Biochemist: The target is the polymerase nucleotidyl transferase domain-containing protein from Armatimonadetes bacterium CG07_land_8_20_14_0_80_59_28.

Target sequence: MTATEITTVAQRFRDALTENGISVSAIYLFGSHLNGVPHRGSDIDLCVVSKCLGDDDFEDMVIINQIGKKVAAEIEAFPVSEEESKAPLDPFIAHALSKGKRIL

Starting nanobody, numbered sequentially along the chain: QVQLQESGGGLEQAGDSLRLSCAASGLTSSVVIAGWFRQAPGKEREFVAYILLVVGITYYTNSVKGRFTISRDNAKNTVYLQMNSLKPEDTAVYYCARKEQYGGPTRPEEYDYWGQGTQVTVSS

A model of the two together, with the target as the first chain:
């Protein structure tokens, strides 16, 4: 997918999240689509920053990914609270935010 | 304004099925989540299930997975809880609830609107 196509998918995902009561502060792209070596079946790896997320990472992960799959099957989403986006504690999230690109 | 009315409660035997309904009136487009909670005597109100009204995505507490199904009929502004394989431990007053934002949908204090409850009693 092109960068424009990925941004369009991310915009649709944000809109779907918002329709379901999940406001979005930011979306970061990371992984293979950021690094320029995607292949067929590559996931679109997104961190979703929201004030509505962070109470239960497992539940949040399940819900936002179920919404994401209705937008595009390639979406793999990771919930990030606004607090964690500013001071990440999870090494995976810290890496994704530091090496990723904010696209929304 | 927003009014929720549960129905369908009753006395059942273990192994039986029961379907609860929650009809809503006065909803706005900002109401996006519906939930079922239950409260047994002497216990706090606990989460059972919720549904995202727009997309129909559901979430359940572990003790009811595979036995209970939450669903909605948006044309009727009604949410259902199908309860199969009932156990005495399911005995409680069941409440439906609605909320405007996602955050904390398993926590009863996060819900904006509540029904008055319907009693479900399951004998062994």
């Amino acid at each position: 997918m092109t960068a424009t196509e990925i941004t369009t998918v991310a915009q649709r995902f944000r809109d779907a999240l918002t329709e379901n009561g999940i406001s979005v502060s930011a979306i970061y792209l990371f992984g293979s689509h950021l690094n320029g070596v995607p292949h067929r079946g590559s996931d679109i790896d997104l961190c979703v920053v929201s004030k509505c997320l962070g109470d239960d990472d497992f539940e949040d992960m399940v819900i936002i990914n179920q919404i994401g799959k209705k937008v595009a099957a390639e979406i793999e989403a990771f919930p990030v609270s606004e607090e964690e986006s500013k001071a990440p504690l999870d090494p995976f999230i810290a890496h994704a935010l530091s090496k990723g690109k904010r696209i929304l | 304004q927003v009014q929720l009315q549960e129905s369908g409660g009753g006395l059942e035997q273990a192994g039986d099925s029961l379907r609860l309904s929650c009809a809503a009136s006065g909803l706005t487009s900002s109401v996006v989540i519906a939930g079922w909670f239950r409260q047994a005597p002497g216990k706090e109100r606990e989460f059972v299930a919720y549904i995202l009204l727009v997309v129909g995505i559901t979430y359940y507490t572990n003790s009811v997975k595979g036995r209970f199904t939450i669903s909605r009929d948006n044309a009727k502004n009604t949410v259902y809880l199908q309860m199969n394989s009932l156990k005495p431990e399911d005995t409680a007053v069941y409440y439906c609830a609605r909320k405007e934002q996602y955050g904390g949908p398993t926590r009863p204090e996060e819900y904006d609107y509540w029904g008055q409850g319907t009693q479900v009693t399951v004998s062994s």

Structural biologist: All the structures and effects on binding here come from a structure prediction model, not from laboratory tests.

Biochemist: The first mutant is I57Q, in the binder's CDR2, where isoleucine rests against the target's helical residues Q66, I67 and K70. What happens?

Structural biologist: The substitution is computed to be unfavorable, and the binder has no reliable placement. Polar glutamine probably covers that partly hydrophobic surface less well. The starting design stays.

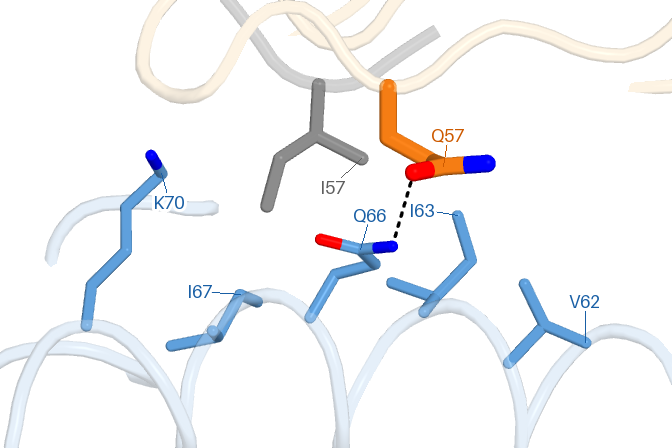
I57Q near target I63, Q66, I67 and K70, with the old side chain gray, the new one orange and target residues blue. The close-ups each come from a single predicted structure, whose polar contacts are dashed; the discussion ignores those that don't recur across predictions.

Biochemist: What about L52F? This CDR2 leucine touches the target's N20 and I67.

Structural biologist: That is computed to be favorable, so F52 is carried forward. The ring keeps target N20 and meets I63 instead of I67. Binder V32 also reaches target G21, and the backbone of binder V55 hydrogen-bonds to N20. The larger hydrophobic side chain may seat the neighboring loops more snugly.

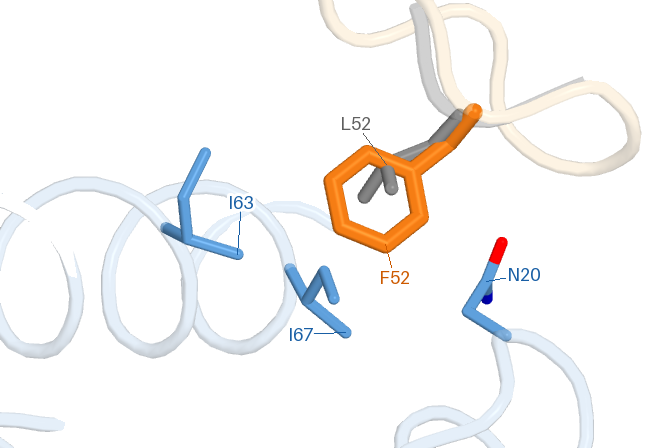
L52F with target N20, I63 and I67.

Biochemist: Next is Y102E, in CDR3. The tyrosine lies against target I22, L53 and I63, hydrogen-bonds to D60, and makes a backbone-to-backbone hydrogen bond with G21.

Structural biologist: Against the best design so far, it is computed to be strongly unfavorable, with no dependable binding arrangement. Glutamate would presumably bring a negative charge into a hydrophobic pocket beside acidic D60.

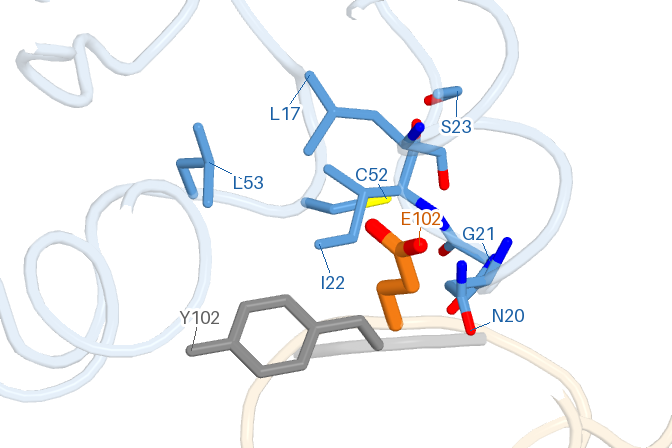
Y102E laid onto the earlier design's pose, with target residues including G21, I22 and L53.

Biochemist: And Y102M, replacing the same tyrosine in that pocket?

Structural biologist: Methionine is also computed to be very unfavorable, and the complex is uncertain. Hydrophobicity alone seems insufficient: methionine lacks both the flat ring and the hydroxyl.

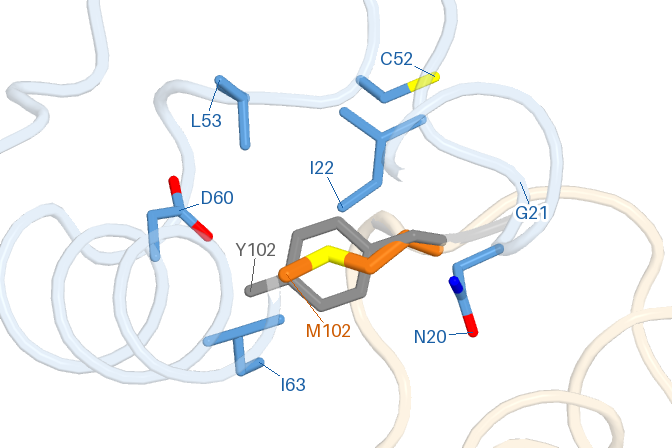
Y102M with target residues including I22, L53, D60 and I63.

Biochemist: In CDR2, Y50 hydrogen-bonds to target E59 and leans on E59 and I63. How does Y50Q fare?

Structural biologist: It is computed to be about neutral and is not adopted. Q50 makes no consistent target contact, and binder V32 loses target G21, but binder Y59 picks up target I63. That may compensate for the missing ring.

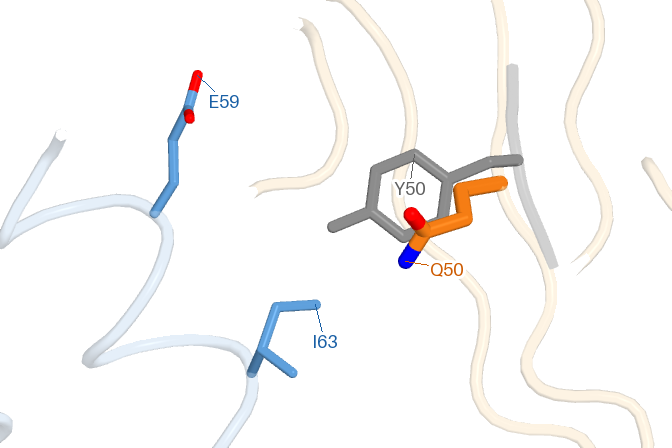
Y50Q with target E59 and I63.

Biochemist: P105G changes a CDR3 proline that sits against the target's E59. What is the effect?

Structural biologist: An unfavorable one is computed. Glycine has no lasting contact with the target, and its flexibility may loosen the loop that carries the binder's Y102.

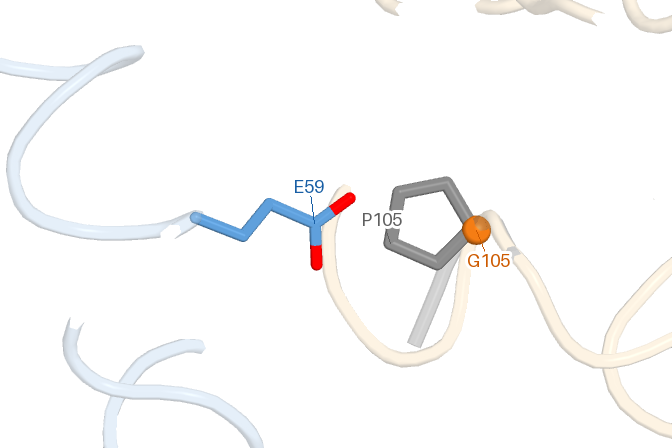
P105G with target E59.

Biochemist: What does I57E do to the isoleucine's site on target Q66, I67 and K70?

Structural biologist: It is computed to be highly unfavorable, leaving no trustworthy pose. Although K70 offers a positive charge, the cost of putting a carboxylate against I67 probably outweighs any attraction.

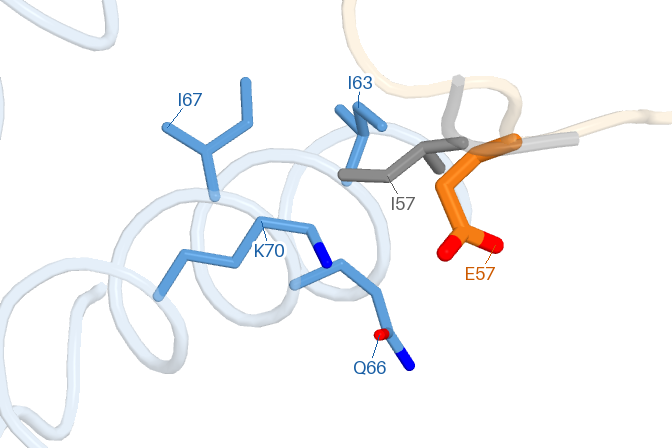
I57E with target I63, Q66, I67 and K70.

Biochemist: Consider Y102K, where the tyrosine touches target I22, L53 and I63 and bonds to G21 and D60.

Structural biologist: Lysine is computed to be strongly unfavorable, and the binder's position is unresolved. Any pairing with acidic D60 apparently cannot replace the ring's fit. Tyrosine stays.

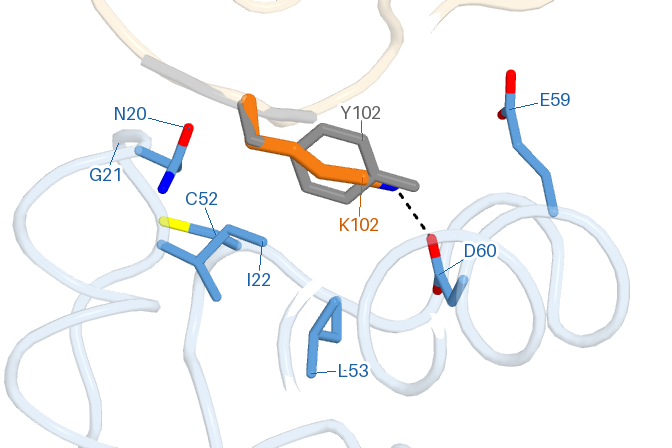
Y102K with target residues including I22, L53, E59 and D60.

Biochemist: How about P105S, at the proline that touches target E59?

Structural biologist: The computed effect is very unfavorable. Serine holds no stable contact, binder Y50 loses its packing on target E59 and I63, and binder V32 loses G21. Binder V55, I57 and Y102 gain contacts with target I67, I63 and C52, respectively, which suggests that a less constrained loop lets the interface shift.

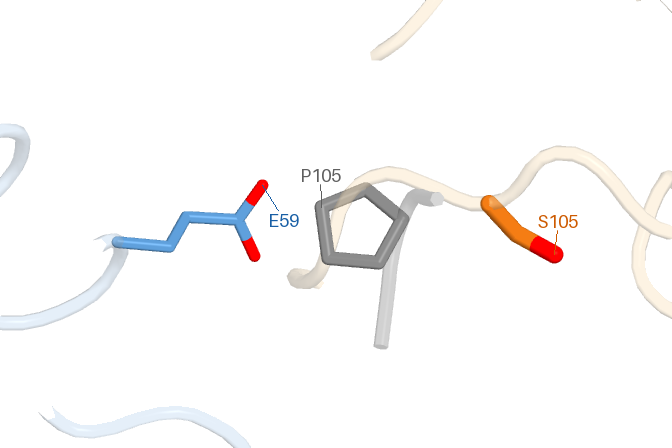
P105S with target E59.

Biochemist: V31T is in CDR1, where the valine has no regular contact with the target. What comes of it?

Structural biologist: It is computed to be favorable and joins F52 in the best design so far. Threonine makes no regular contact either, while binder Y50 stops packing on target E59 and I63, and binder Y59 loses E59. The contacts do not explain the gain.

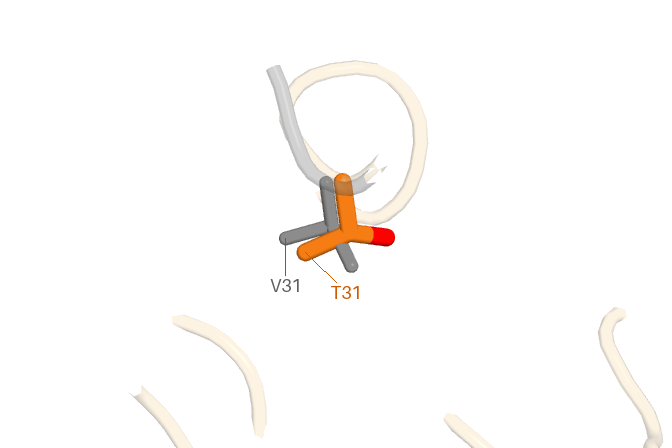
V31T, with no target residue close enough to be drawn.

Biochemist: G104R replaces a CDR3 glycine that has no persistent target contact. What is the result?

Structural biologist: It is computed to be heavily unfavorable. The arginine forms a salt bridge with target D60 and lies against D56 and E59. However, binder R107 loses its salt bridge to target D55, binder F52 leaves N20, and binder V55 loses its hydrogen bond to N20. The bulky side chain seems to gain its contacts by disturbing established ones.

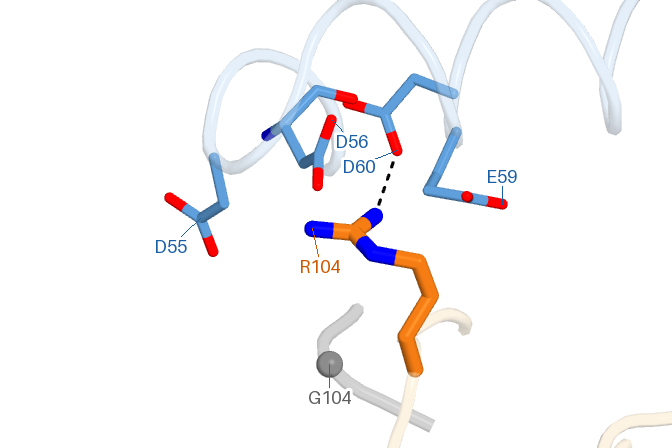
G104R with target D55, D56, E59 and D60.

Biochemist: Y102M now comes up with T31 present. The tyrosine still occupies the target's I22, L53 and I63 pocket, bonded to G21 and D60.

Structural biologist: Again it is computed to be strongly unfavorable, without a reliable pose. The pocket's apparent need for tyrosine persists in this background.

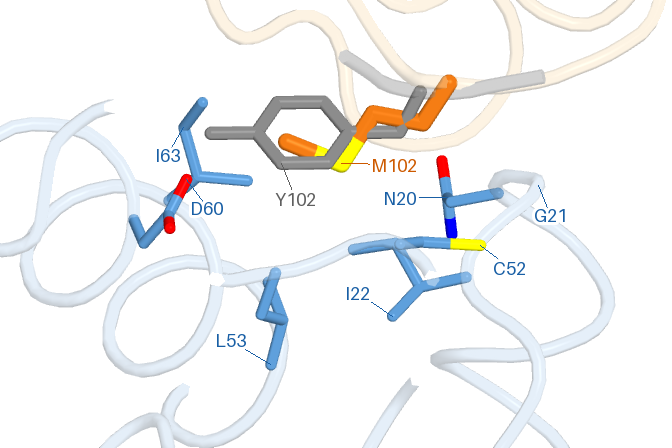
Y102M with target residues including G21, I22, L53 and D60.

Biochemist: What about P105T, for the CDR3 proline resting on target E59?

Structural biologist: Threonine is computed to be favorable and is kept alongside T31 and F52. It only grazes E59, but binder Y50 regains its packing on target E59 and I63, and binder I57 gains packing on K70. Being branched near the backbone, threonine may restrain the loop in a way glycine and serine cannot.

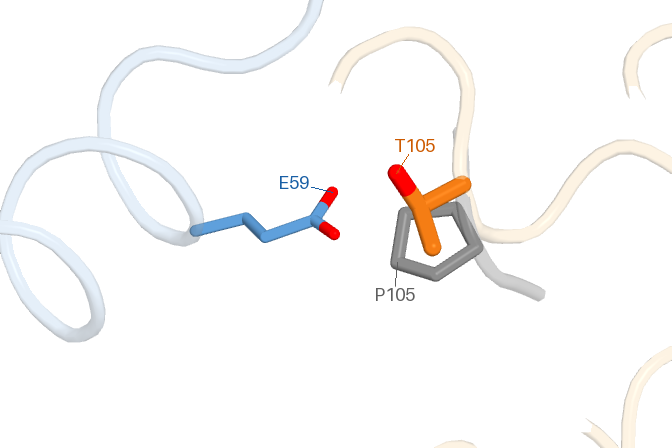
P105T with target E59.

Biochemist: V54K puts a lysine in CDR2, where valine touches the target's E19. How does it compare?

Structural biologist: The computed effect is essentially neutral, so valine remains. Lysine just brushes target E19 and N20, with no salt bridge. Binder Y59 gains target V62 and I63, while binder V55 loses its hydrogen bond to N20, and these changes may cancel.

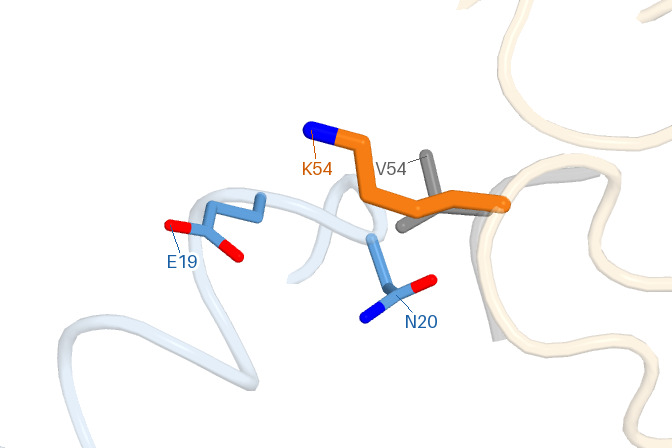
V54K with target E19 and N20.

Biochemist: And Y50E, at the tyrosine that hydrogen-bonds to target E59 and packs against E59 and I63?

Structural biologist: That is computed to be severely unfavorable. E50 lies near target E59, and binder E110 ends up near target D55, both like-charge pairs. Binder Y102 gains packing on D60, but binder V54, V55 and Y59 lose links to target E19, N20 and E59, respectively. Since uncharged glutamine is tolerated here, repulsion is the likely cause.

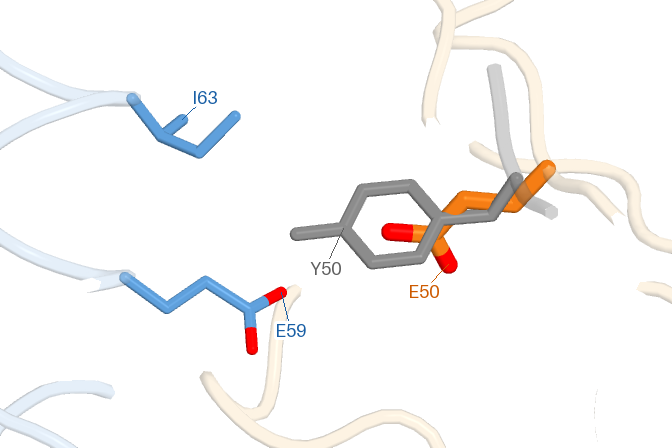
Y50E with target E59 and I63.

Biochemist: What happens with I57N, given the isoleucine's contacts with target Q66, I67 and K70?

Structural biologist: It is computed to be unfavorable and is not kept. Asparagine touches target I63 instead. Binder V54 gains N20 and the backbone of binder G104 bonds to D55, but binder Y50 loses its packing on target E59 and I63, and F52 loses N20. As with glutamine and glutamate, a polar side chain seems ill suited to covering I67.

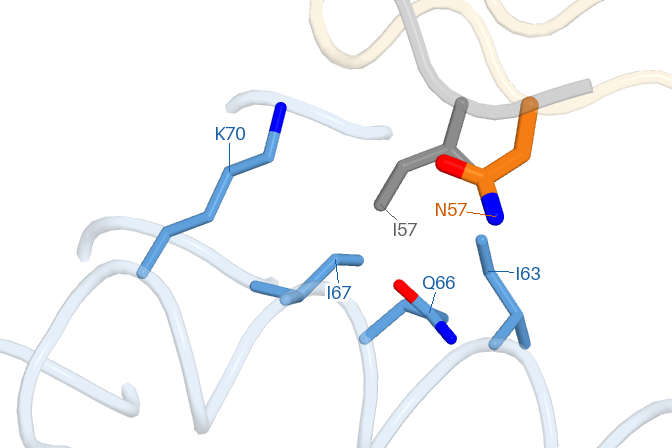
I57N with target I63, Q66, I67 and K70.

Biochemist: Which design is best overall?

Structural biologist: The one carrying V31T, L52F and P105T. Together they are computed to be far more favorable than the start, and the predicted interface is confident.

Its sequence: QVQLQESGGGLEQAGDSLRLSCAASGLTSSTVIAGWFRQAPGKEREFVAYIFLVVGITYYTNSVKGRFTISRDNAKNTVYLQMNSLKPEDTAVYYCARKEQYGGTTRPEEYDYWGQGTQVTVSS

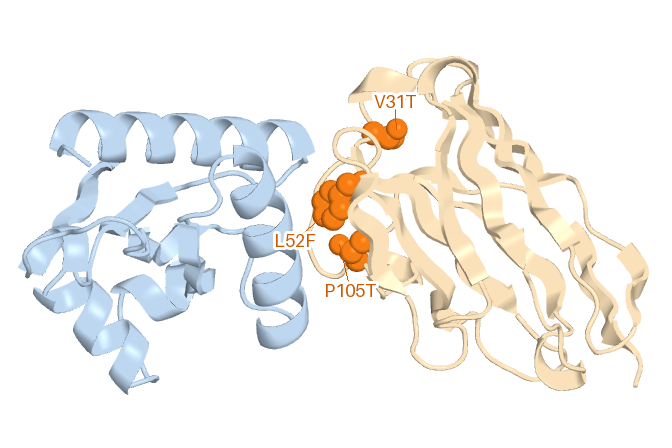
The final complex, with the target pale blue, the binder pale orange and side chains that differ from the start as orange spheres.

Biochemist: So what does this target want from a binder?

Structural biologist: The predictions favor tyrosine at binder position 102, filling the pocket of target I22, L53 and I63 and bonding to G21 and D60. They also favor hydrophobic CDR2 side chains on the target's helices: F52 against N20 and I63, and I57 across Q66, I67 and K70.

Around these, binder V32 and V55 touch target N20, binder V54 touches E19, binder Y50 and Y59 meet E59, and binder R107 pairs with D55. Of those, only positions 50 and 54 are varied, and they tolerate glutamine and lysine, respectively. Threonine is preferred at binder 105, possibly for loop shape, and at 31, for reasons the contacts leave open.

The predictions argue against glutamate, methionine or lysine at binder 102, polar side chains at 57, a negative charge at 50, and glycine or serine at 105. They also disfavor arginine in place of G104, where a new salt bridge comes at the expense of existing contacts.